Student: The target is YkvR, an uncharacterized protein from Bacillus subtilis: MKTLRLNNVTLEMAAYQEESEPKRKIAFTLNVTSETYHDIAVLLYEKTFNVEVPERDLAFRGEMTNYSTSLTNLYEPGAVSEFYIEITEIDKNADS

The starting binder is: NYNYSVKEFSERSIKIVEEFEKKGGKEPRFLLLLLEIKESLLRLKKGYEPVSKGLKRLKDLLSLDSRLQELYNYIDEIEKKKNQ

Tutor: The structures and binding effects we discuss all come from computation rather than measurement.

Student: Say we put R43Y and D60N into the binder. Gain, loss, or no real change?

Tutor: No real change is predicted, so the start remains our reference. In the binder's second helix, Tyr43 touches the target's Ser34 and Tyr75 as arginine does, but gives up the hydrogen bond to Tyr75's backbone. In the third helix, Asn60 preserves aspartate's hydrogen bond to target His38.

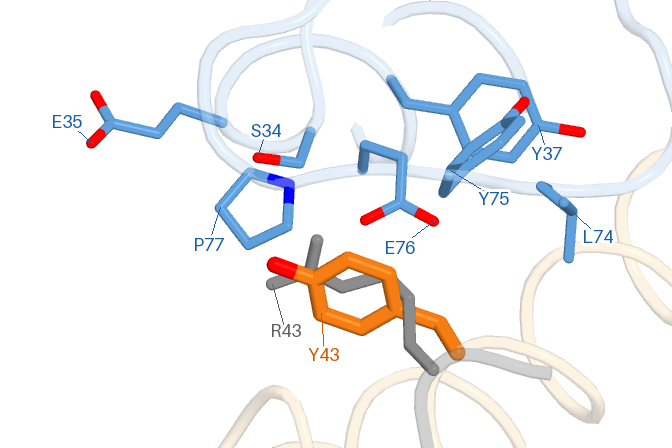
R43Y near target Ser34 and Tyr75, with the old side chain gray, the new one orange and target residues blue. These views use one predicted model apiece and draw its polar contacts as dashes; the description keeps to bonds found in a majority of the models.

Student: Is L31K with L35H neutral as far as binding goes?

Tutor: No, it is predicted to be beneficial, and this variant becomes the reference. Both sit in the second helix. Leu31 has no lasting target contact, whereas Lys31 hydrogen-bonds to the backbone of target Tyr67. His35 trades leucine's packing against Tyr67 for a hydrogen bond and rests against target Thr69. Polar partners seem to suit this strand, though neither mutation can be credited separately.

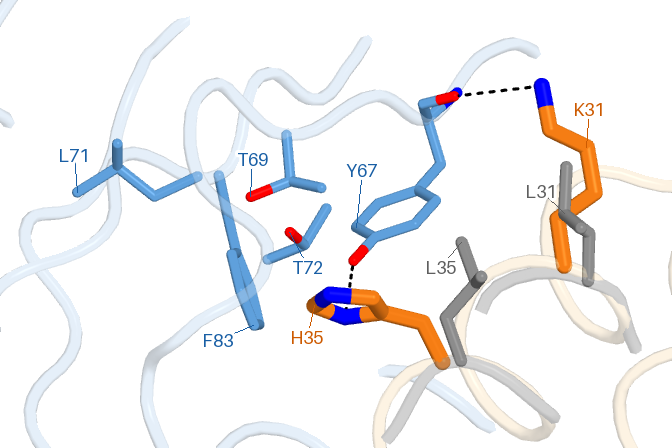
L31K and L35H beside target Tyr67 and Thr69.

Student: Should E36Y with S40M count as an upgrade, a downgrade or a lateral move?

Tutor: A predicted downgrade, so neither is kept. Midway along the second helix, Tyr36 retains glutamate's contacts with target Ala41 and Phe83 but exchanges Tyr37 for Ile40. Met40 lies against target Tyr37 without serine's hydrogen bond. Either the added bulk or the missing bond could be responsible.

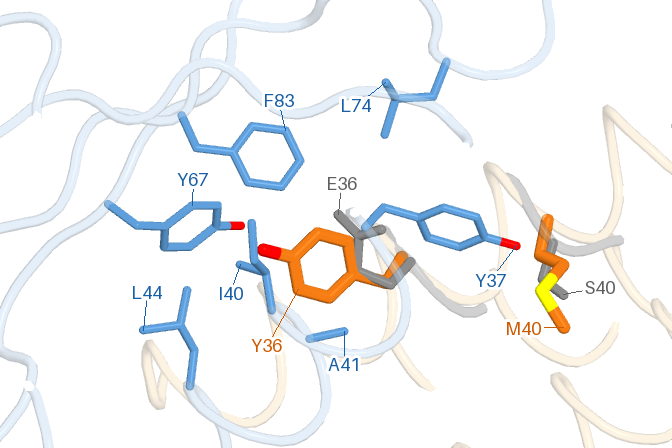
E36Y and S40M with target Tyr37, Ile40, Ala41 and Phe83.

Student: Briefly, how does E27M change binding?

Tutor: It erodes predicted binding, and the reference stands. Glu27, in a binder loop, only grazes target Tyr45, and methionine finds no stable partner. Farther away, binder His35 loses its hydrogen bond to target Tyr67, which may matter, but the local contacts explain little.

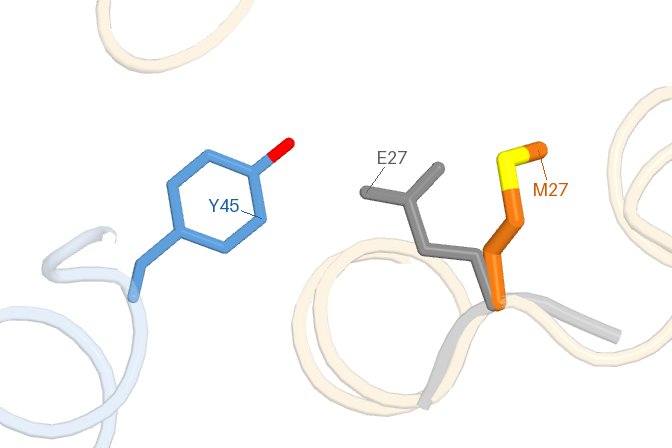
E27M near target Tyr45.

Student: Suppose I introduce R57H and D65L. What happens to binding?

Tutor: It is expected to decrease sharply, so both are dropped. In the reference, Arg57 of the third helix lies against target Tyr37 and His38, while the loop residue Asp65 hydrogen-bonds to target Tyr45. Leucine's side chain cannot form that bond, but the variant cannot be placed reliably on the target, so its contacts and each mutation's share are unknown.

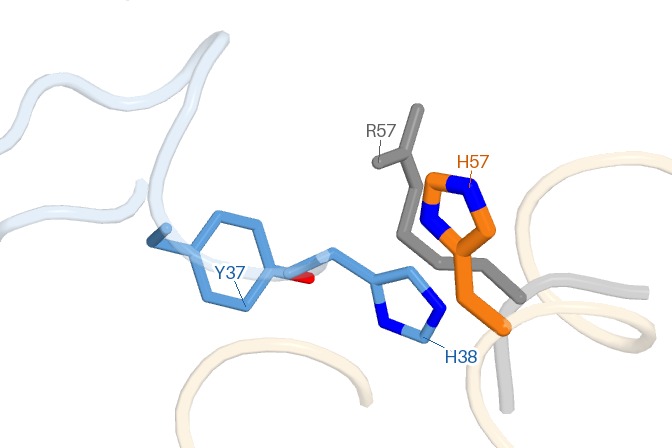
R57H with target Tyr37 and His38.

Student: Say we make R29Y. Gain, loss, or no real change?

Tutor: A predicted loss, so Arg29 stays. From the second helix, arginine hydrogen-bonds to the backbone of target Tyr45 and Glu46. Tyrosine still touches target Tyr45 and Lys47, but forfeits those bonds and the contact with Met64. A rigid ring probably cannot replace arginine's flexible reach and multiple hydrogen-bond donors.

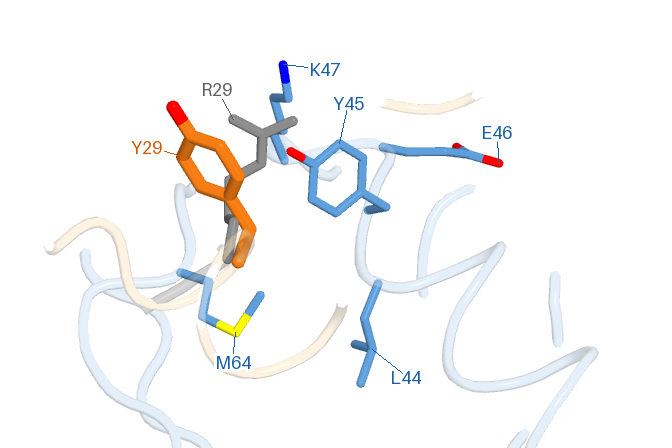
R29Y among target Tyr45, Glu46, Lys47 and Met64.

Student: Is P28L with S40F a neutral change?

Tutor: No, it is modelled as detrimental and is set aside. Early in the second helix, Pro28 sits against target Met64, Thr65 and Asn66; leucine touches Thr65 and Tyr67 instead. Phe40 contacts target Tyr37 and His38 but lacks serine's hydrogen bond. Binder Lys31 and His35 also lose their earlier bonds to Tyr67, although the binder's backbone forms new ones. Either mutation could be at fault.

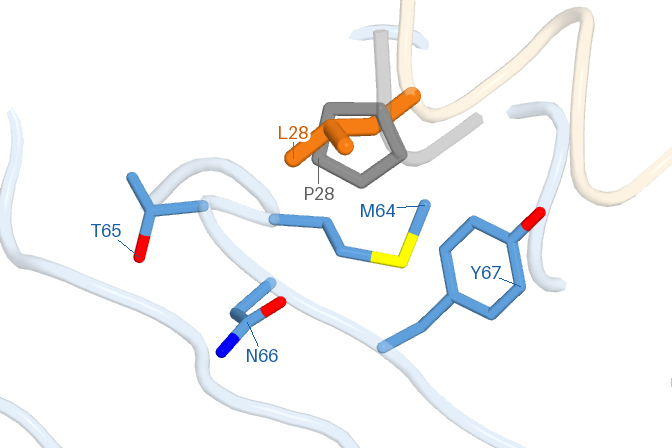
P28L beside target Met64, Thr65, Asn66 and Tyr67.

Student: How should P28W alone be rated against the reference?

Tutor: As a predicted downgrade, so proline remains. Tryptophan keeps proline's partners, reaches target Tyr67 and hydrogen-bonds to the backbone of Thr65. Yet binder Lys31 and His35 lose their bonds to Tyr67. A larger residue here may gain contacts at its neighbors' expense.

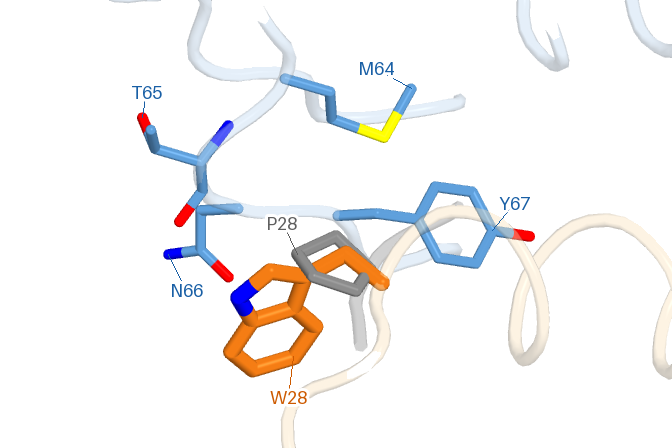
P28W along the target stretch from Met64 to Tyr67.

Student: What does L42F do to binding?

Tutor: It weakens computed binding and is not kept. Either side chain at this second-helix position leans on target Tyr75. With phenylalanine, binder His35 and Glu39 pick up target Thr72, while the bonds from Lys31 and His35 to target Tyr67 vanish. That suggests the ring shifts how the helix sits.

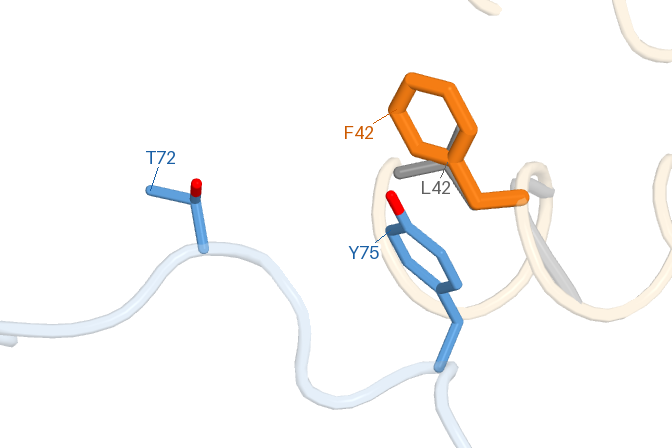
L42F near target Thr72 and Tyr75.

Student: If I introduce E39F, what happens to binding?

Tutor: It is predicted to increase slightly, giving a new reference. Glu39, in the second helix, hydrogen-bonds to the backbone of target Leu74 and Tyr75. Phenylalanine instead nestles against Thr72 and Leu74 in that loop. Nonpolar packing apparently makes up for the lost bonds, perhaps because no charge has to be drawn out of water.

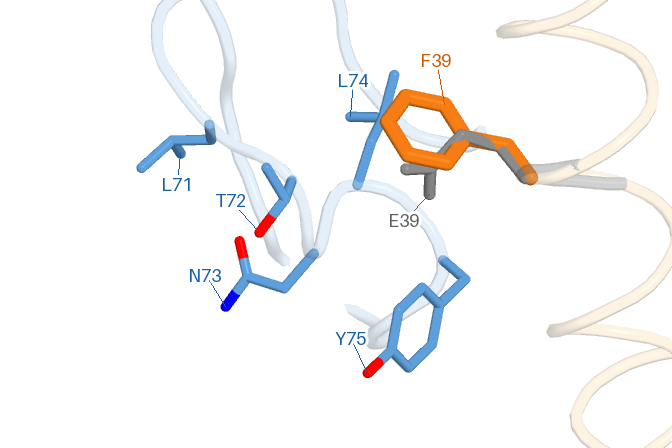
E39F beside target Thr72, Leu74 and Tyr75.

Student: Say we engineer in E36A and R57K. Gain, loss, or no real change?

Tutor: A predicted gain, and both join the reference. Ala36 keeps only Tyr37 of glutamate's target partners, while binder Leu32 reaches target Phe83 and the backbone of binder Ser40 bonds to Tyr37. Lys57 stays against target His38 without arginine's bond to the Ser34 backbone. A small residue at 36 may let the helix settle closer, but the two effects cannot be separated.

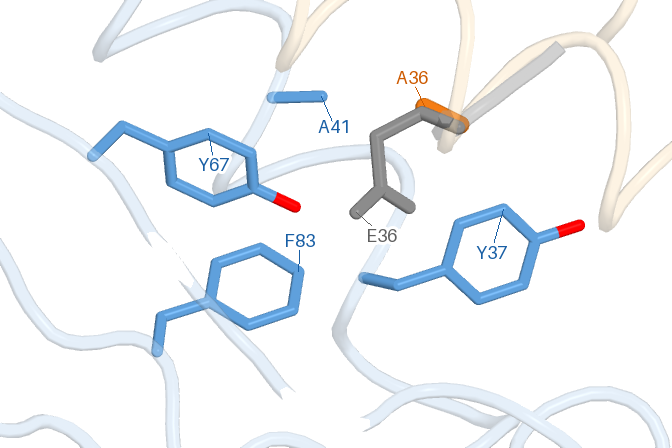
E36A with target Tyr37, Ala41 and Phe83.

Student: Is A36I neutral for binding?

Tutor: No, it is expected to be detrimental, so alanine stays. Isoleucine touches target Ala41 and Phe83 as well as Tyr37, but binder Phe39 loses its contact with Tyr37, and Ser40 its backbone bond there. This single mutation supports the idea that position 36 does better small.

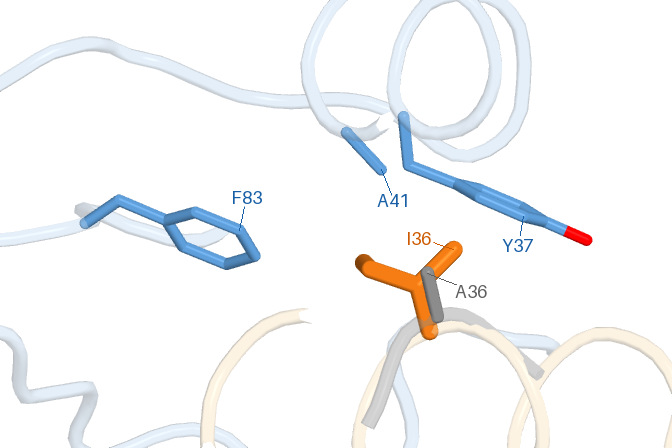
A36I with target Tyr37, Ala41 and Phe83.

Student: Would R12K be a step up, down or sideways from the reference?

Tutor: Essentially sideways in the predictions, so Arg12 is retained. Neither side chain at this first-helix position engages the target consistently, and the positive charge is conserved.

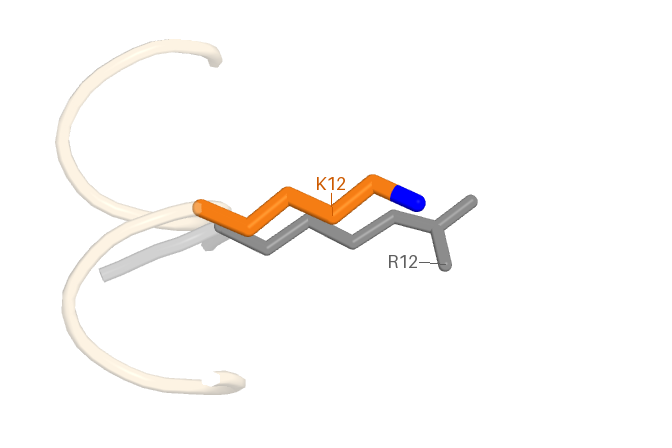
R12K, with no target residue close enough to draw.

Student: Briefly, how do Y2S and D60E change binding?

Tutor: They boost predicted binding slightly, and both carry forward. Binder loop position 2 has no regular target partner before or after. Asp60 merely touches target His38 in the reference, whereas Glu60 also hydrogen-bonds to it. The longer reach is a plausible cause, though Y2S may contribute.

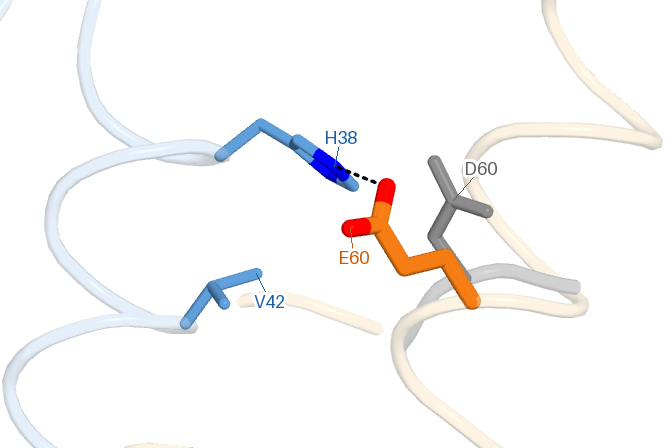
D60E near target His38 and Val42.

Student: Suppose I add L41F. What happens to binding?

Tutor: Modelled binding increases slightly, making this the reference. Neither residue at this second-helix position holds a target contact. Binder Leu32 regains target Phe83, but that contact also comes and goes with distant mutations, so the gain has no clear explanation.

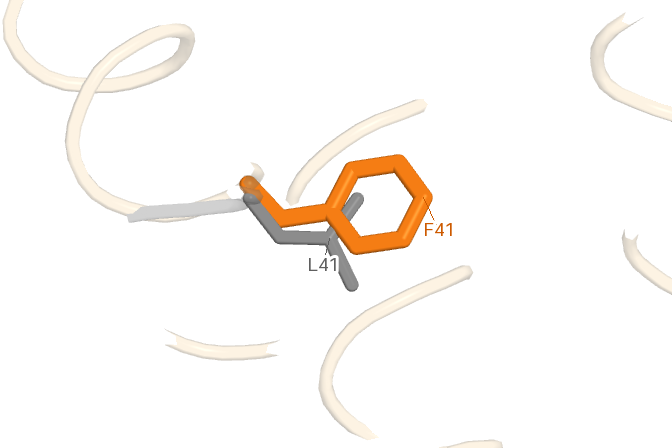
L41F, with no target residue near enough to show.

Student: Which variant is best overall?

Tutor: This last one, predicted to bind far better than the start, with a confidently modelled interface. It carries Y2S, L31K, L35H, E36A, E39F, L41F, R57K and D60E: NSNYSVKEFSERSIKIVEEFEKKGGKEPRFKLLLHAIKFSFLRLKKGYEPVSKGLKKLKELLSLDSRLQELYNYIDEIEKKKNQ

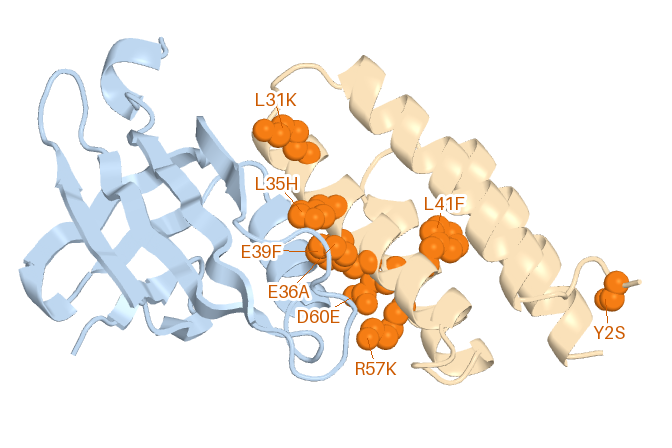
The final complex, with the target pale blue, the binder pale orange and side chains that differ from the start as orange spheres.

Student: So what does this target want from a binder?

Tutor: The predictions favor an interface carried mainly by the binder's second helix. Along the target's strand, they favor compact Pro28, nonpolar Leu32 and the polar pair Lys31 and His35, with histidine hydrogen-bonded to target Tyr67. Binder Arg29 supplies bonds to the backbone of target Tyr45 and Glu46. Small Ala36 and Ser40 suit target Tyr37, while aromatic Phe39 and Leu42 cover the target loop around Tyr75. From the third helix and the loop after it, Lys57 and Glu60 meet target His38, and Asp65 bonds to target Tyr45.

They disfavor extra bulk at binder positions 28, 36 and 42, tyrosine at 29 and methionine at 27. Large residues at 40, and R57H with D65L, also fare poorly, though only paired mutations show this. Above all, they warn against adding contacts at the cost of a neighbor's, especially binder His35's hydrogen bond to target Tyr67.